# Reshaping a nanobody against a TerB family protein

Our starting design is a nanobody that lies across a mostly helical face of its target, a TerB family tellurite resistance protein from Flavobacteriaceae. Both its framework and its three binding loops, the CDRs, make contact. Every structure and binding outcome here comes from computer modelling, not measurement.

Target sequence: MSEYLKYNISFYQNLGKLFYAIAAADKVVKAEELTKLQELIENDLLTSHIVNAESKADAQNAIINTFVWLDNDNEYNAEACYNSFVSFLDENRALFSNEINSVIMKIAGKISSSFSGQNKSELIMLAKLNLELKKQHAD

Starting nanobody: EVQLVESGGGLVQAGGSLRLFCAASGFTVSKYIMAWLRQAPGKRREWVALIYSSGRLSYADSVKDRFTISRDNAKNTVSLQMNSLKPEDTAIYFCARLAFLEPILWGQGTQVTVSS

In silico complex, binder last:
Amino acid sequence: MSEYLKYNISFYQNLGKLFYAIAAADKVVKAEELTKLQELIENDLLTSHIVNAESKADAQNAIINTFVWLDNDNEYNAEACYNSFVSFLDENRALFSNEINSVIMKIAGKISSSFSGQNKSELIMLAKLNLELKKQHAD
Amino acid sequence: EVQLVESGGGLVQAGGSLRLFCAASGFTVSKYIMAWLRQAPGKRREWVALIYSSGRLSYADSVKDRFTISRDNAKNTVSLQMNSLKPEDTAIYFCARLAFLEPILWGQGTQVTVSS
Repeated sequence: MSEYLKYNISFYQNLGKLFYAIAAADKVVKAEELTKLQELIENDLLTSHIVNAESKADAQNAIINTFVWLDNDNEYNAEACYNSFVSFLDENRALFSNEINSVIMKIAGKISSSFSGQNKSELIMLAKLNLELKKQHAD
Repeated sequence: EVQLVESGGGLVQAGGSLRLFCAASGFTVSKYIMAWLRQAPGKRREWVALIYSSGRLSYADSVKDRFTISRDNAKNTVSLQMNSLKPEDTAIYFCARLAFLEPILWGQGTQVTVSS
């Protein structure tokens, strides 16, 4: 019926898992990095036509809340969070158009480069993410 | 029912101190992640300090060593002690609760103004 209902809370929660995995690949997440993540979401995700106006606050809150709670819970490491995102991606590939994938890679890259001390673990994870997102759209 | 109310804001000269309080009702602060954010005029809201359910603390570099977040479980409050205040600290300060799989709960904010 309507494309604007395509993305639910679970989609944004899984983006939170991915962004945490990249931010925490082998470093401690600081409060100013949460401010930067909030800005990236607002500038790059919430300005796209992918997210309707009615869902913008809920989308931002779902991503940020998931990110912060993963940072609180020592049972999940960066690799586990990344793998959880990939499982969601595999089960829901129809949600991951080329347009949304481009936005995801843009934000992921900015997280890696903008947070203090870009490192090898983040670069490896970004490369793996790019390959995973391309699997369903290679022709 | 579930509510956050900030207090303790005001006008203070540069170099001075203020203590902000966040009174929580309807839930126990120690079971959640509690945070202070601030929004300066013409700027986006920024994360200032967090106290995690485990008691771990996190601060923005701009306030590190000047601000201290703490909680008082007996009074069910979260506090922000702000020392060595600068004009750049002028903002509306918000208390927030982050709950697993729930929306972020915000307080109404309290104004802090630091004059030079």

Numbering is sequential along each chain, not by an antibody scheme. Residues are the nanobody's unless assigned to the target.

Framework Trp47 rests on target Ala31, Leu34, Thr35 and Ile64, while Arg44 and Asp61 form salt bridges with target Glu42 and Lys30. CDR2 hydrogen-bonds to target Asp71 and Asn72, and CDR1 and CDR3 meet around target Val68 and Trp69. A script chooses the mutations and applies them to the best design so far, the parent.

## Mutant 1

With L98M, F100Y, L101W and I104L, all in CDR3, predicted affinity is much lower. Tyr100 adds a hydrogen bond to target Gln13, and Trp101 settles against target Trp69. But backbone hydrogen bonds from residues 98 and 99 to target Trp69 and Asn65 disappear, and Leu104 only grazes target Asn61. The added bulk may unseat the loop.

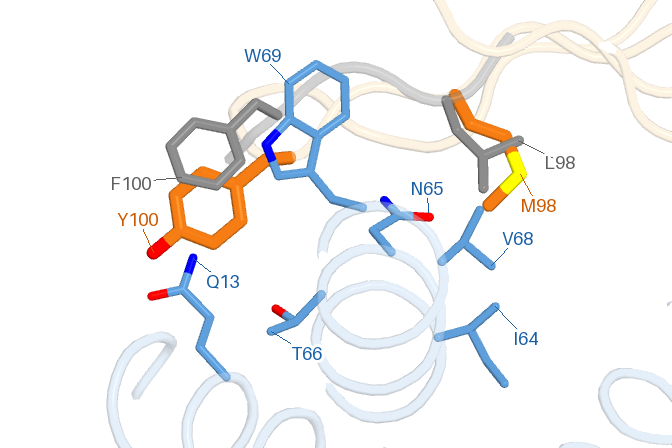
L98M and F100Y near target Gln13, Asn65 and Trp69, with old side chains gray, new ones orange and target residues blue. Only one of the repeated predictions is pictured each time, with dashes for its possible hydrogen bonds; only those that persist from model to model count as bonds in the text.

## Mutant 2

L50F in CDR2 and L98K in CDR3 score far below the parent, with no reliable pose. Leu50 was touching target Ala31 and Leu34, and Leu98 target Val68. A rigid ring or a charge could disturb these nonpolar contacts.

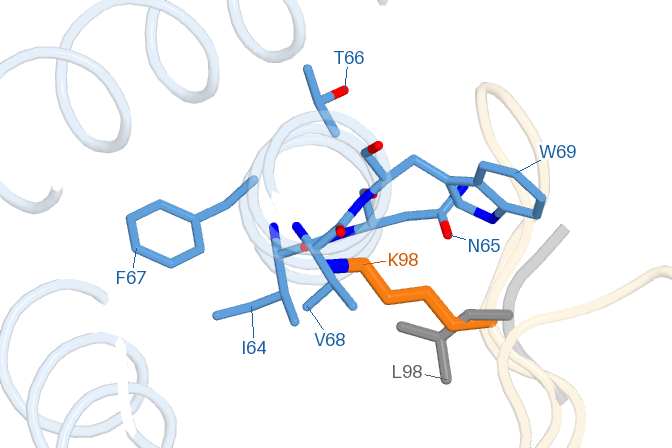
L98K near target Val68 and Trp69, laid onto the parent's pose.

## Mutant 3

Y52V, S53Y, Y59D and L98V are predicted to be very harmful. The model cannot place this mutant confidently. Valine cannot reproduce Tyr52's hydrogen bond to target Asp71, and tyrosine may crowd target Asn72, Ser53's partner, but no single cause is isolated.

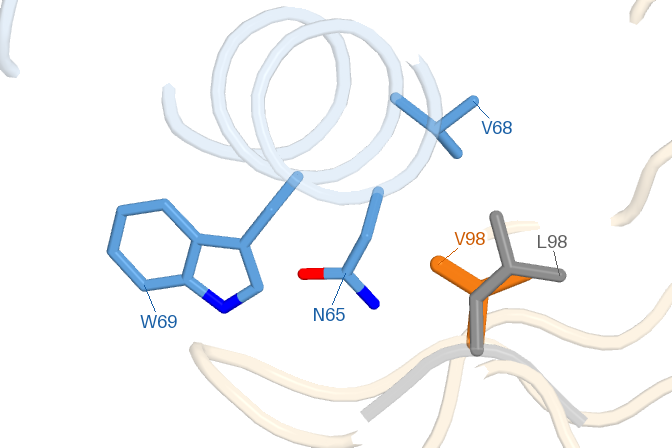
L98V beside target Asn65, Val68 and Trp69.

## Mutant 4

For Y32I, Y59K, L98I and F100M, predicted affinity is higher. In CDR3, Ile98 lies against target Asn65 and Val68, though without the backbone bond to target Trp69. Met100 takes over phenylalanine's contact with that tryptophan, while positions 32 and 59 stay peripheral. The contacts do not clearly explain the gain. All four mutations carry forward.

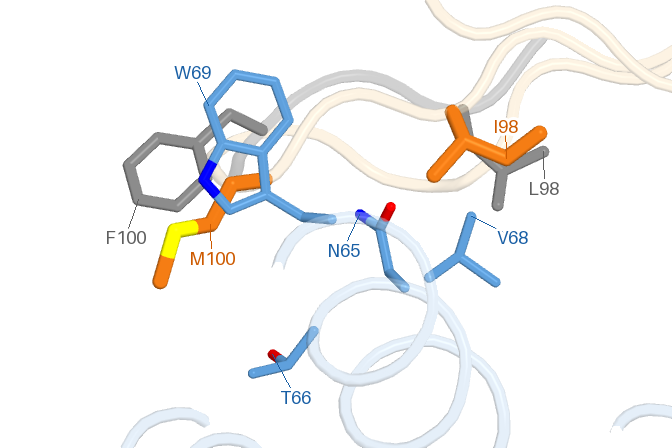
L98I and F100M beside target Asn65, Val68 and Trp69.

## Mutant 5

The combination I33A, S53F, S58L and I98V scores far below the new parent and has no dependable pose. Ile33 in CDR1 was spanning target Val68, Trp69 and Asn72, probably too much surface for alanine to cover. The hydrogen-bonding hydroxyls of both CDR2 serines also go.

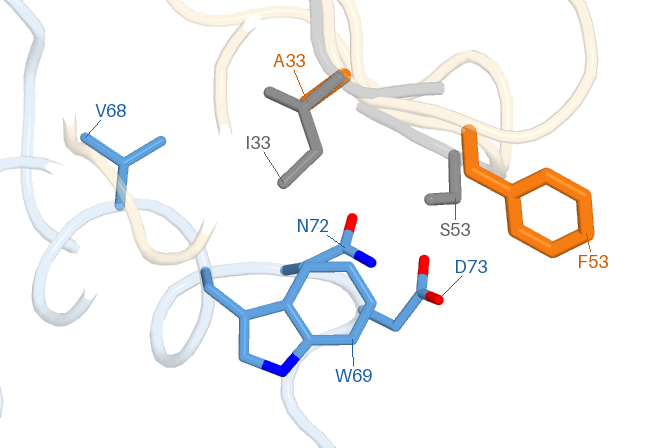
I33A and S53F near target Val68, Trp69 and Asn72, laid onto the parent's pose.

## Mutant 6

L50R, Y52L, K59G and I104M leave predicted affinity far lower, and the docking uncertain. Arginine brings charge to a nonpolar contact with target Ala31 and Leu34, while Leu52 has no side-chain donor for target Asp71. Either could contribute.

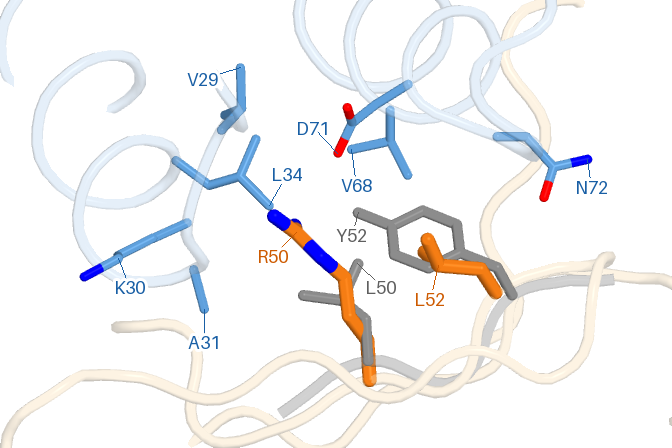
L50R and Y52L near target Leu34, Asp71 and Asn72, laid onto the parent's pose.

## Mutant 7

E102S, alone in CDR3, is predicted to be harmless, with no clear gain. This position bonds to target Asn65 through its backbone, which serine does just as glutamate did. The parent stays.

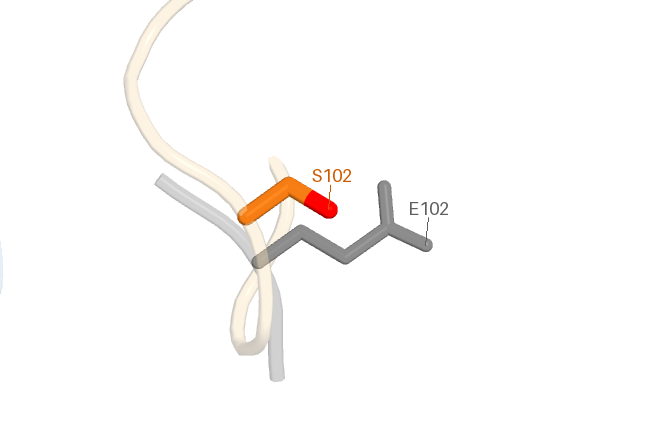
E102S, with no target residue close enough to be drawn.

## Mutant 8

The single CDR2 mutation S58I scores above the parent. Serine's hydrogen bond to the backbone of target Ala31 gives way to packing on target Lys30, whose hydrocarbon stem plausibly suits isoleucine. The gain comes even though Leu50 stops packing on target Ala31, and Asp61 on target Glu32. Ile58 carries forward.

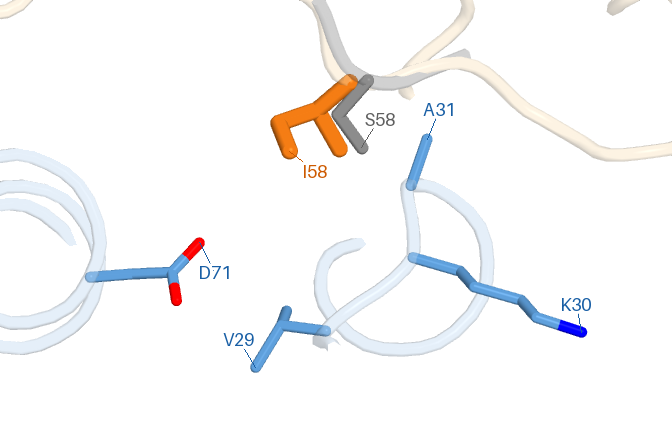
S58I beside target Val29, Lys30 and Ala31.

## Mutant 9

Y52W is predicted to be very harmful, and no convincing pose emerges. Tyr52 was hydrogen-bonding to target Asp71 and resting against it and target Asn72. Tryptophan is also an aromatic donor, so the site probably depends on size and donor placement.

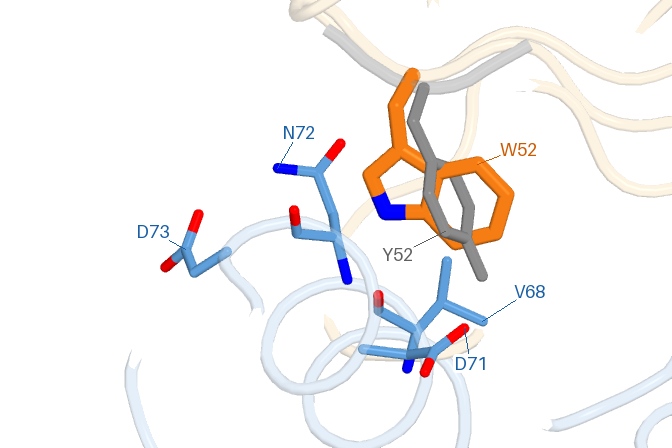
Y52W near target Asp71 and Asn72, laid onto the parent's pose.

## Mutant 10

S53T and L57T, both in CDR2, are predicted to be helpful. Thr53 keeps serine's hydrogen bonds to target Asn72 and adds contact with target Trp69, presumably through its methyl group. Ile32 now reaches that tryptophan too, and Lys59 gains a backbone bond to target Ala31. Position 57 makes no steady contact, though it could act indirectly. Both mutations join the parent.

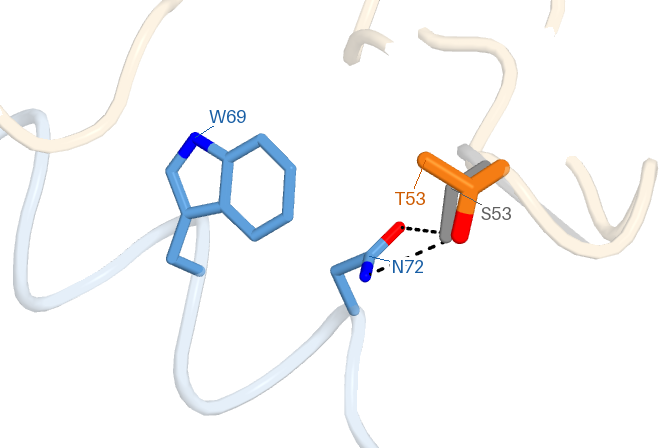
S53T beside target Trp69 and Asn72.

## Mutant 11

With I33D, I58N, A99S and I104V, predicted affinity is much lower and the pose unresolved. Asp33 puts a charge where isoleucine covered target Val68 and Trp69, a likely cost. Asn58 also makes polar a position where isoleucine had helped, although Ile58 only brushes the target in this parent.

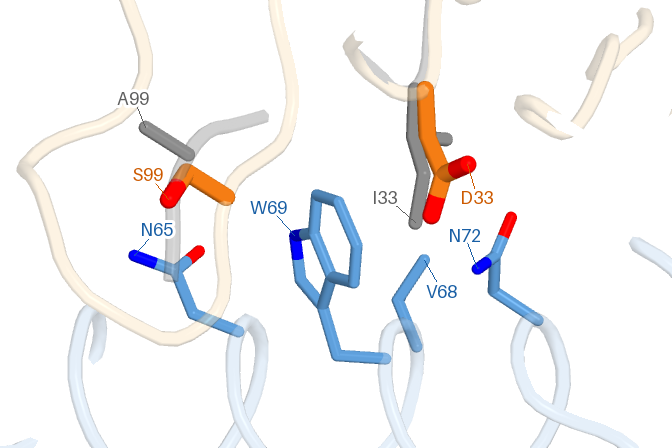
I33D and A99S near target Asn65, Val68 and Trp69, laid onto the parent's pose.

## Mutant 12

K31V, Y52H, I98V and I104F score far below the parent. Yet His52 and Val98 retain their predecessors' contacts, and Ile58 packs on target Lys30 and Ala31. Phe104 trades a backbone bond to target Asn61 for contact with target Ile64. Leu50 loses target Leu34, and Lys59 its bond to target Ala31. These shifts only partly explain so large a drop.

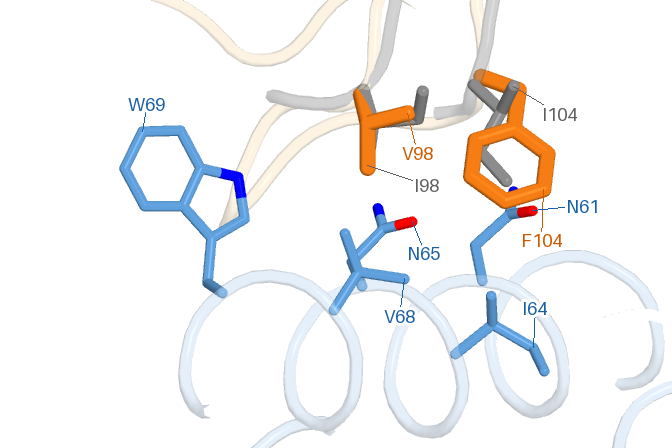
I98V and I104F near target Asn61, Ile64 and Val68.

## Mutant 13

The CDR2 pair L50W and Y52K is predicted to be very harmful, leaving no trustworthy pose. Lysine might seem a natural partner for target Asp71, but it lacks tyrosine's flat packing surface. Tryptophan may also overfill Leu50's place against target Leu34 and Val68.

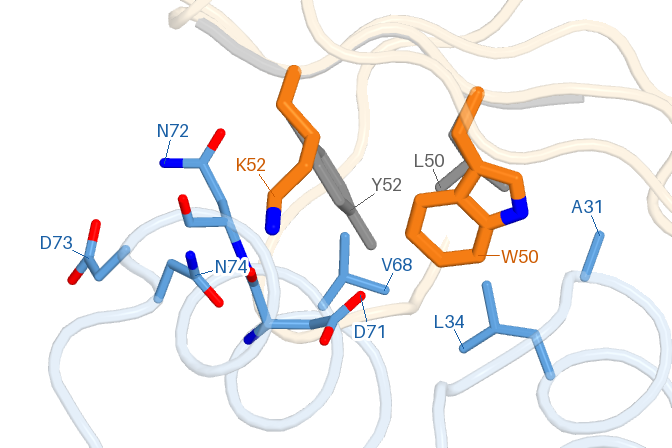
Y52K and L50W near target Leu34, Val68 and Asp71, laid onto the parent's pose.

## Mutant 14

Predicted affinity is far lower for L50F, R56T, K59N and I104Y, and the placement is uncertain. In CDR2, threonine cannot replace Arg56's salt bridge with target Asp71. Rings at 50 and 104 may add crowding.

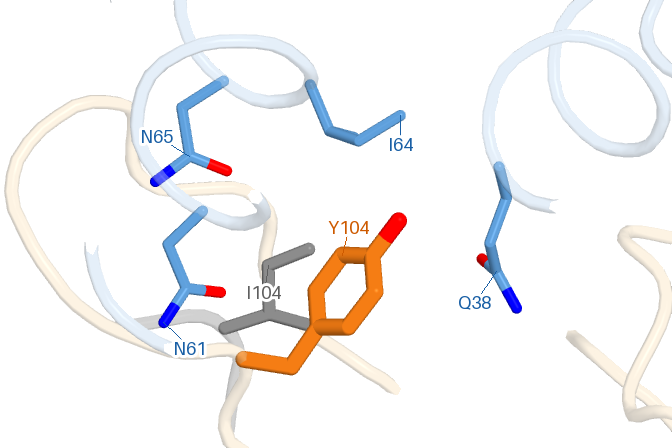
I104Y near target Asn61, Ile64 and Asn65, laid onto the parent's pose.

## Mutant 15

K31I, R56L, I98S and I104L fall far below the parent in the prediction, without a settled pose. Again the charge facing target Asp71 is removed, and Ser98 offers little nonpolar surface for target Val68. We cannot separate these effects.

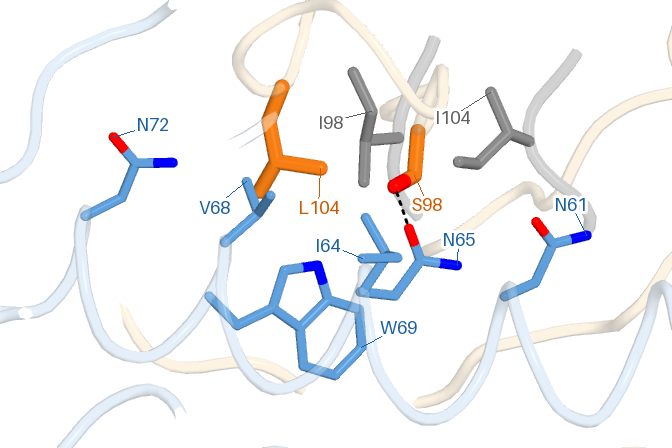
I98S and I104L near target Asn61, Asn65 and Val68.

## Mutant 16

T53W by itself scores below the parent. The backbone bond to target Asn72 survives, but the side-chain bond goes, and neither residue 53 nor Ile32 still packs on target Trp69. A small hydroxyl-bearing residue seems to fit here better than a large ring.

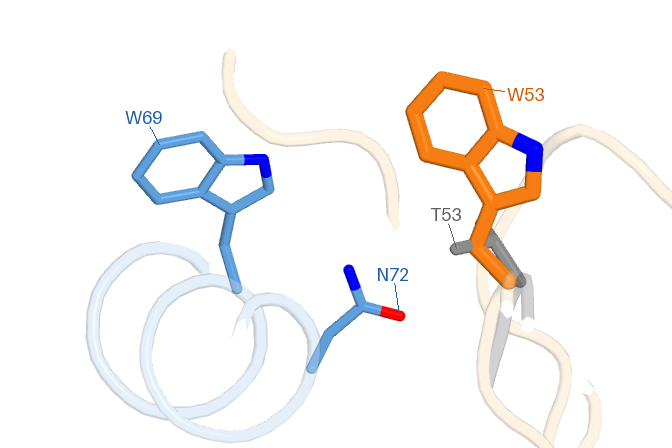
T53W beside target Trp69 and Asn72.

## Mutant 17

A99S and M100F in CDR3 leave predicted affinity about the same. Ser99 preserves the backbone bond to target Asn65, and Phe100 rests on target Trp69 as methionine did. Neither mutation is adopted.

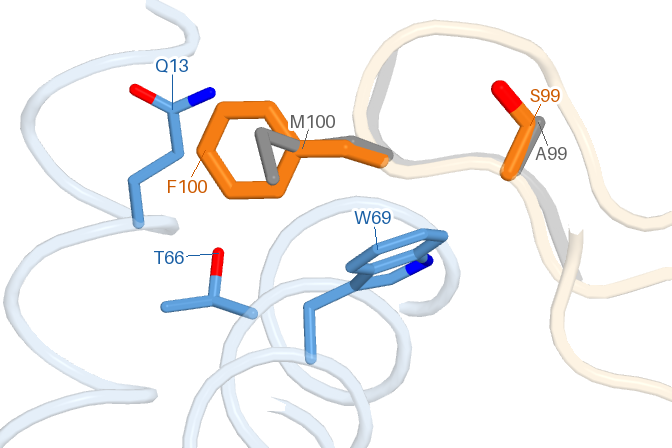
M100F and A99S near target Gln13, Thr66 and Trp69.

## What this target wants

The best design is mutant 10, carrying Y32I, S53T, L57T, S58I, Y59K, L98I and F100M. It scores far above the start, with a confidently modelled interface.

Final nanobody: EVQLVESGGGLVQAGGSLRLFCAASGFTVSKIIMAWLRQAPGKRREWVALIYTSGRTIKADSVKDRFTISRDNAKNTVSLQMNSLKPEDTAIYFCARIAMLEPILWGQGTQVTVSS

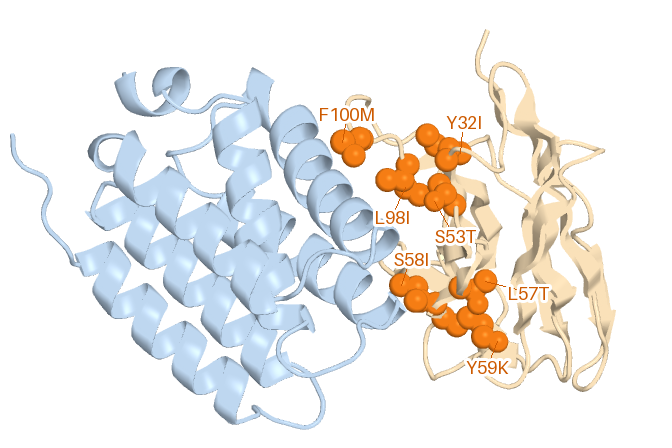
The final complex, with the target pale blue, the nanobody pale orange and side chains that differ from the start as orange spheres.

The predictions favor nonpolar cover over target Val68 and Trp69, supplied by Ile32, Ile33, Ile98 and methionine or phenylalanine at 100, with Leu50 reaching target Leu34. At target Asp71 and Asn72, they favor Tyr52's ring and hydroxyl, Arg56's positive charge and a small hydroxyl-bearing residue at 53. Isoleucine is preferred to serine at 58.

CDR3 meets target Asn65 through the backbone at 99 and 102, where serine appears tolerated, and target Asn61 through the backbone of Ile104. Framework Trp47, Arg44 and Asp61 supply packing and salt bridges, but their importance is untested.

The clearest things to avoid are tryptophans at 52 and 53, each predicted to be harmful alone. The predictions also discourage rings at 50 or 104, charges at 33, 50 or 98, and removing Arg56, though that evidence comes only from combined mutations.